Mutations in a nanobody modelled against the UPF0102 protein SFBNYU_009020

A tryptophan flanked by lysines and tyrosines marks a site on the UPF0102 protein SFBNYU_009020 from unclassified Candidatus Arthromitus. The site is mostly β-strand, with a helix alongside, and the binder is a 125-residue nanobody. Every structure and outcome here reflects how a prediction model sees the interface, and none comes from an experiment.

Target sequence, possibly a single domain: MTTKDIGNLGEILAVKVLLNKNFKIINKNFRSKRGEIDIICSKDNVISFVEVKSICMFKNNFILEPREQINNRKIFKIRNTANYFLTINNLNNIFYKFDLMEIKFWGNKKYSYNYIENIF

Starting nanobody: DVQLVESGGGLVNPGGSLRLSCAASGRIFSTNWMGWFRQAPGKEREFVVAIKNENHVLDAVSLEGRFTISRDNAKNTVYLQINSLRPEDTAVYYCASGRKELEDLPDEPSDYAYWGQGTLVTVSS

Backbone model:
């Protein structure tokens, strides 16, 4: 499984997880001039801007734990892109949050997810 | 003591859906992994899915999202929603409660201390 395949599968699984949690998917891979948001979704009149991080836990693709890797520059880009999304859609005074979806692949066709709300 | 009681099994046509329930006694539910296993005739018990909390789940990619675990802490109940049922899903489904201090990969029967009696799911055809 390549790094690109892991990332693609991770995003597919993240969407499935969010749908099973009764989120409505608004947009995927939303881009602005200065950044990108992996998933935009809503539930109970709250918009969630979700970052997806995929980690392969078997020997060939070891990576660091995702939630500890979001630096201030990334946060700034995500916030700017979220503000752009809200502005162009006239979503004034709506509640929103920034979440992390960690996807870990364990081999033998198993995965775990850990959805962390309000990460910043 | 923890007691686990499964319900919701039955006979269903291919492509159908079932929702299995696992009612737990006591208060261990909120701190332990809860898992579902299944055992088809003549086969070993196999891992299906497990949940630590609503946001932390261990699942099998090969089931293609047909199996969804959830929990209701207020009712001390774990659910397994099974969609797009296939004849190969025919099995006795067992609910299990994880051992205290269980690690992140509780996919073996030996990781679980308490077991329900099982509920039979039969997919016809």

Residues are numbered sequentially along each chain, without an antibody numbering scheme. All mutations are in the nanobody, and each mutant is compared with the baseline, the best design up to that point.

Initially, the nanobody's CDR2 runs along a target strand, with N55, V57 and D59 forming backbone hydrogen bonds to target Y115, Y113 and Y111. Framework V61 extends this pairing to target K109. From CDR3, L105 rests against the tryptophan, target W106, and D107 forms a salt bridge with target K110.

E54F+N55T, in CDR2, is predicted to destabilize the complex severely. In the baseline, both residues hydrogen-bond to target K21, E54 through its backbone, and N55 also bonds to and lies against target Y115. The mutant cannot be placed reliably. Threonine may be too short to replace the asparagine amide, but the phenylalanine could also be responsible.

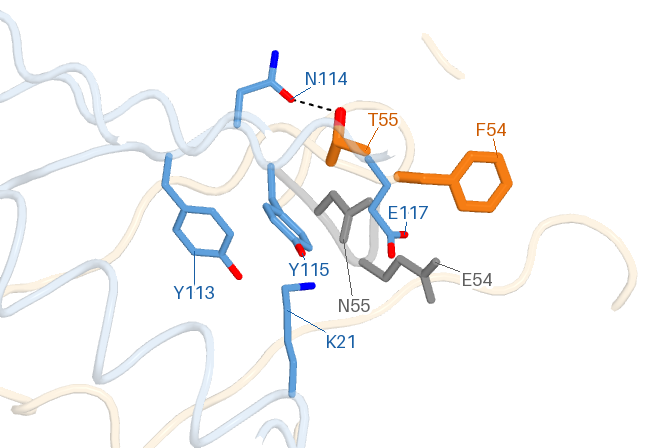
E54F+N55T near target K21, Y113, N114, Y115 and E117, with old side chains gray, new ones orange and target residues blue. Only one of the repeated predictions is pictured each time, with dashes for its possible hydrogen bonds; the discussion ignores those that don't recur across predictions.

I28T+L58F+P106L leaves the modelled interface about as good as before. In CDR2, L58 touches only target S112, whereas F58 also reaches W106, K110 and Y111. Positions 28 in CDR1 and 106 in CDR3 make no persistent contact in either form. The contacts do not explain why the wider footprint brings no gain, and the baseline is unchanged.

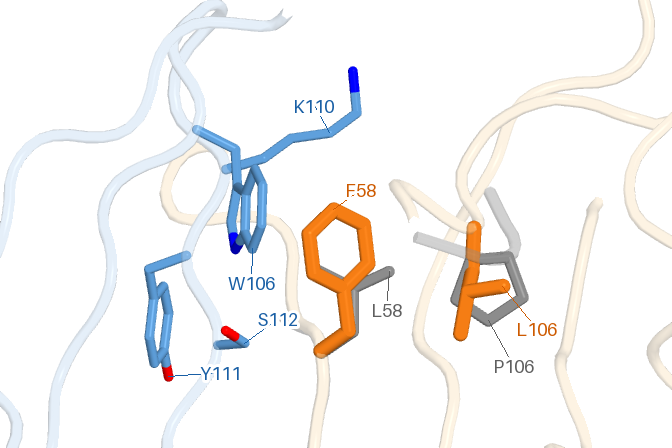
L58F and P106L, with target W106, K110, Y111 and S112.

D104E, in CDR3, is expected to enhance affinity. The aspartate has no lasting contact, while the glutamate forms a salt bridge with target K104 and leans against target W106. The extra methylene probably brings the same charge within reach of the lysine. This mutant becomes the baseline.

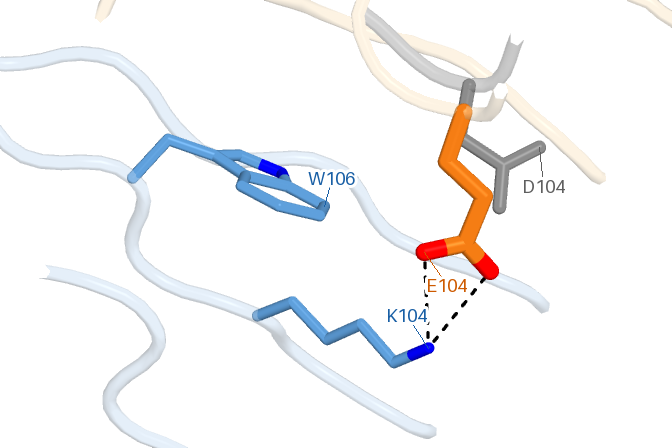
D104E beside target K104 and W106.

With L58F+L102I+E103S, the modelled interface improves. F58 again spreads beyond target S112 to W106 and K110, where a flat ring should suit the indole and the lysine's aliphatic stem. The two CDR3 positions remain without steady contacts. In the framework, V61 loses target K109 and Y111, while A60 meets target K110 and L63 meets target L13 and Y111. F58 is a plausible contributor, but it is not isolated here and brought no net gain with its earlier partners. All three mutations are carried forward.

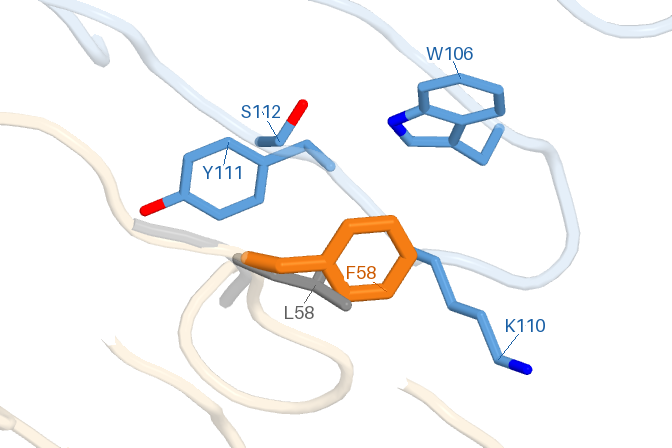
L58F among target W106, K110, Y111 and S112.

P106V is predicted to be harmless but no better. Neither side chain at this CDR3 position engages the target. V61 regains target K109, D59 gains a hydrogen bond to target Y111, and the recent A60 and L63 contacts disappear, suggesting that these framework arrangements are roughly interchangeable. The mutation is not kept.

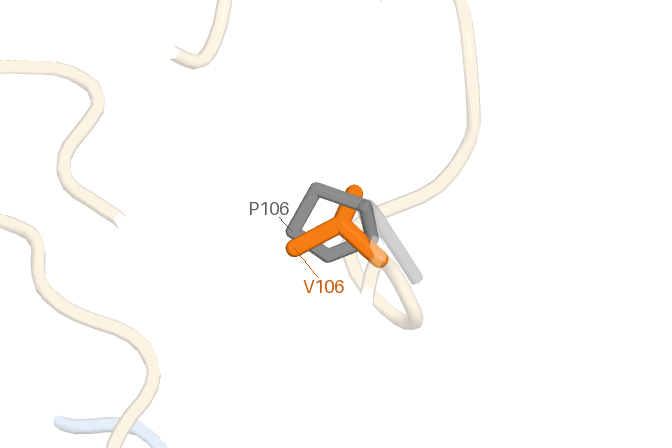
P106V, with no target residue close enough to be drawn.

V57W is predicted to be highly damaging. This CDR2 valine pairs with the backbone of target Y113 and sits against that residue, and with tryptophan the model finds no dependable binding arrangement. The indole is probably too large to fit while the strands stay paired.

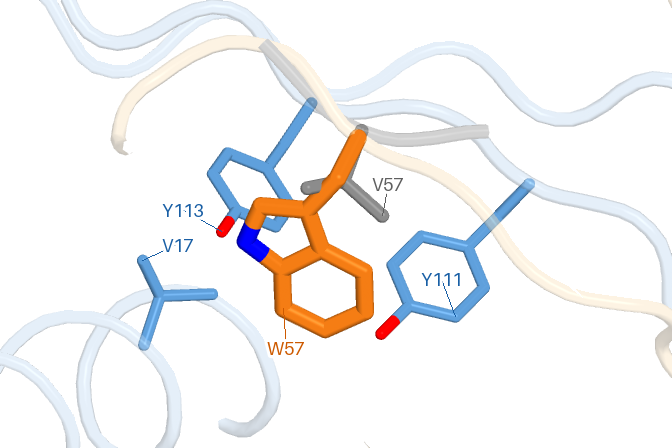
V57W laid onto the baseline's pose, with target V17, Y111 and Y113.

N55M+F58W+L105S is expected to reduce affinity sharply. The position of the nanobody becomes uncertain, so new contacts cannot be assigned. Methionine lacks the amide that N55 offers near target K21 and Y115, tryptophan enlarges the ring beside target W106, and serine removes most of the leucine surface facing that same residue. Any of these could contribute.

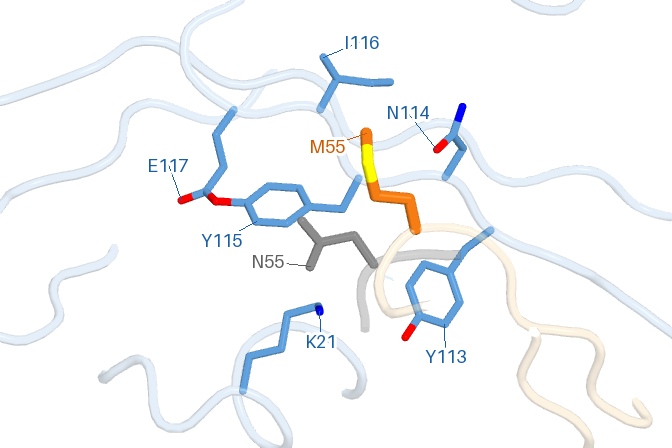
N55M near target K21, Y113, N114, Y115, I116 and E117.

For V57I+F58L, the modelled interface deteriorates. I57 keeps the valine's backbone pairing and contact with target Y113, but L58 retreats from target W106 and K110 to S112 alone. The framework returns to its V61 contacts at the expense of A60 and L63. Lost aromatic coverage is a likely cause, although the isoleucine may share the cost.

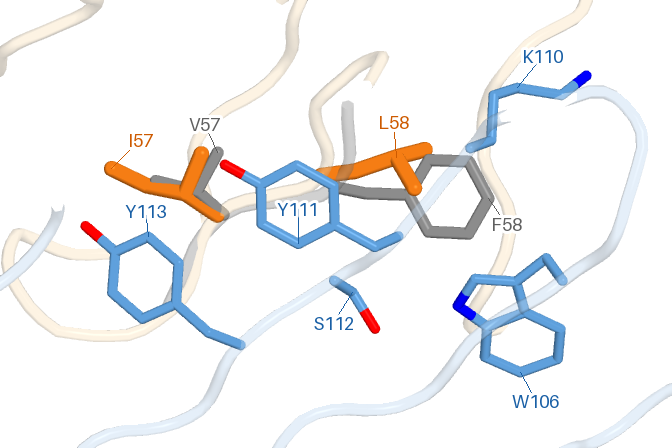
V57I+F58L, with target W106, K110, Y111, S112 and Y113.

V57L+F58M is predicted to be very harmful. Both new residues retain their predecessors' partners, so those contacts alone do not explain the drop. Nearby, N55 loses a hydrogen bond to the backbone of target Y115, and E54 gains a backbone bond to target Y113. Leucine, which lacks valine's strand-favoring β-branch, may shift the end of CDR2, and flexible methionine may substitute poorly for a ring.

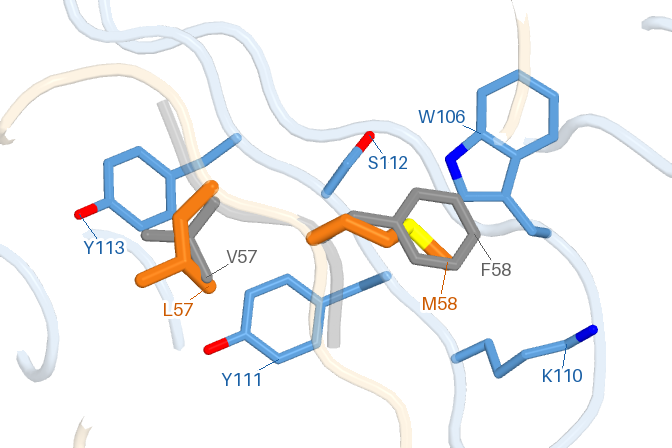
V57L+F58M against target W106, K110, Y111, S112 and Y113.

L105P+P106V is predicted to stabilize the complex. Moving the CDR3 proline back by one position preserves the contact of residue 105 with target W106, while V106 stays clear of the target. E104 trades its salt bridge with target K104 for a hydrogen bond to target S112, and D107 settles against target K110. Since P106V alone made little difference on this baseline, the gain points to P105 or to the combination, perhaps through a better-set loop. Both mutations enter the baseline.

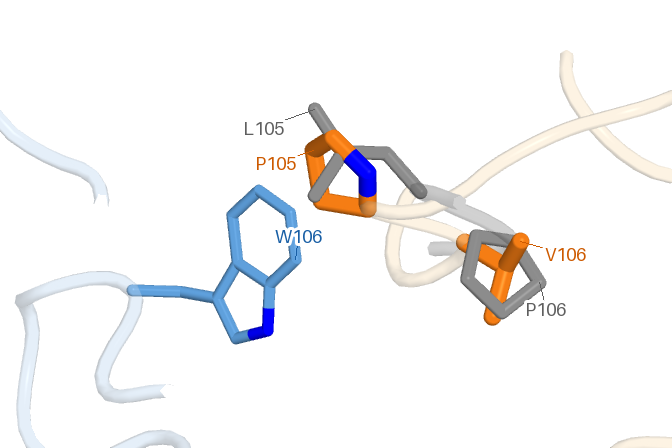
L105P+P106V next to target W106.

D59T, in CDR2, is predicted to be tolerated, with no clear benefit. Threonine keeps the aspartate's backbone pairing and packing with target Y111, so the negative charge appears dispensable. The baseline retains D59.

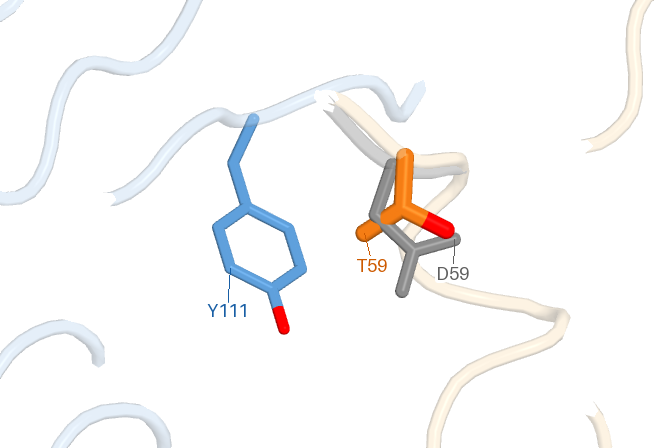
D59T alongside target Y111.

F58T is predicted to destabilize the complex strongly. Threonine hydrogen-bonds to target S112 but gives up the ring's packing against that residue, W106 and K110. Even the return of the salt bridge between E104 and target K104 does not compensate. This single mutation supports a need for broad nonpolar coverage at position 58.

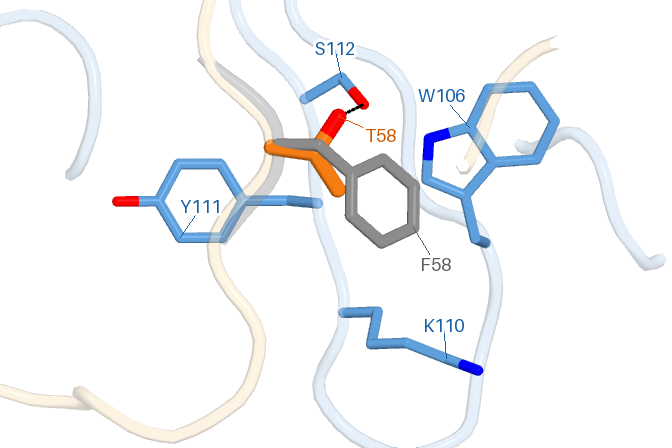
F58T, with target W106, K110, Y111 and S112.

K100P+E104D+P105L, all in CDR3, is expected to reduce affinity. Position 100 has no stable contact before or after, and L105 touches target W106 as the proline does. D104 keeps the glutamate's contacts with target W106 and S112 and even adds a salt bridge to target K104. The contacts therefore do not account for the decline, which may come from altered loop shape as the proline is relocated.

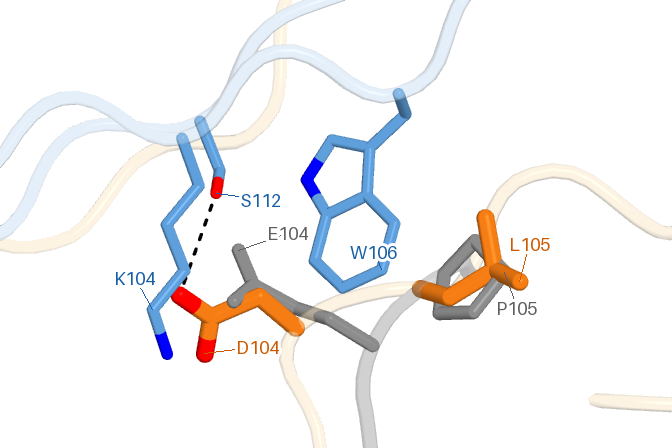
E104D and P105L near target K104, W106 and S112.

With V57L+E104V+D107W, the modelled interface deteriorates greatly. V104 loses the glutamate's hold on target W106 and S112. W107 lies against target W106 and K110 but cannot form a salt bridge, and F58 loses target K110. L57 still pairs with target Y113, yet the earlier shift recurs, with N55 losing a bond to target Y115 and E54 gaining one to Y113. That repetition implicates the leucine in the shift, though the overall loss cannot be apportioned.

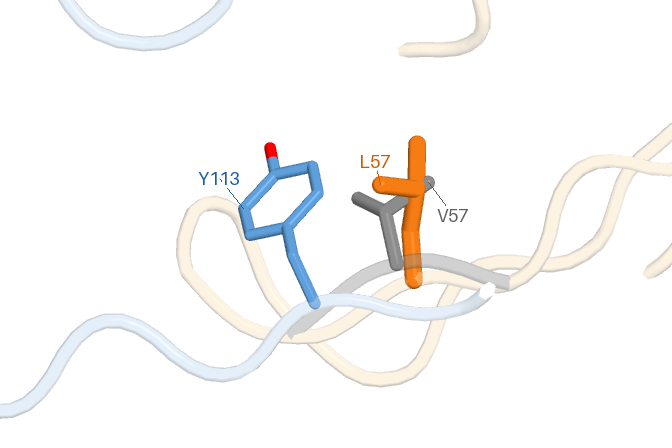
V57L beside target Y113.

P105K+D107N, in CDR3, is predicted to be harmful. K105 still touches target W106, but neutral N107 loses the salt bridge and only grazes target K110. Removing an acid and adding a base probably suits this lysine-rich patch poorly, and losing the proline may also loosen the loop.

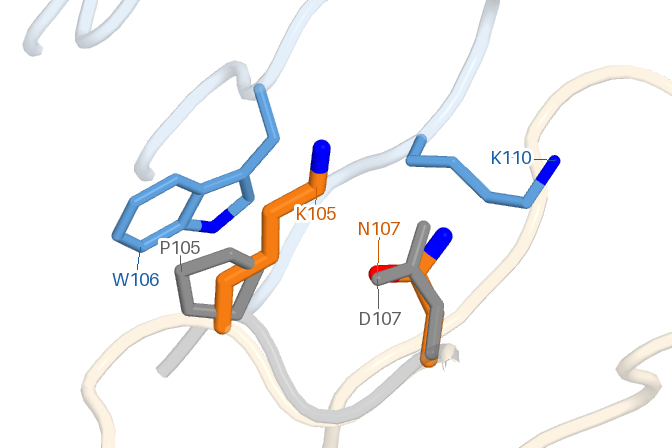
P105K+D107N, with target W106 and K110.

The best design overall carries L58F+L102I+E103S+D104E+L105P+P106V. It is predicted to be far more advantageous than the starting nanobody, and its interface, which includes the V61 contacts, is modelled with confidence.

Final nanobody: DVQLVESGGGLVNPGGSLRLSCAASGRIFSTNWMGWFRQAPGKEREFVVAIKNENHVFDAVSLEGRFTISRDNAKNTVYLQINSLRPEDTAVYYCASGRKEISEPVDEPSDYAYWGQGTLVTVSS

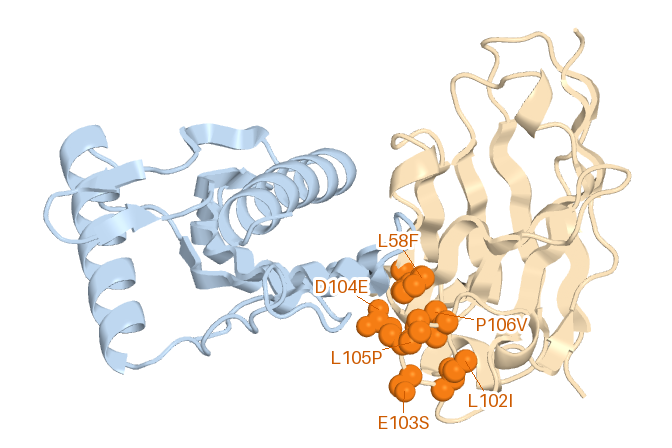
The whole final complex, with the target pale blue, the nanobody pale orange and side chains that differ from the start shown as orange spheres.

For this target, the predictions favor a binder strand that pairs with target Y115, Y113, Y111 and K109 through positions 55, 57, 59 and 61. They favor asparagine at 55 near target K21, compact valine at 57, and phenylalanine at 58 across target W106, K110 and S112, while position 59 accepts aspartate or threonine. In CDR3, the preferred arrangement is glutamate at 104 and proline at 105 against target W106, with aspartate at 107 facing target K110. The predictions argue against tryptophan at 57 and a small polar residue at 58. On the weaker evidence of combined mutations, they also discourage replacing N55, placing leucine at 57 and removing the acids at 104 and 107.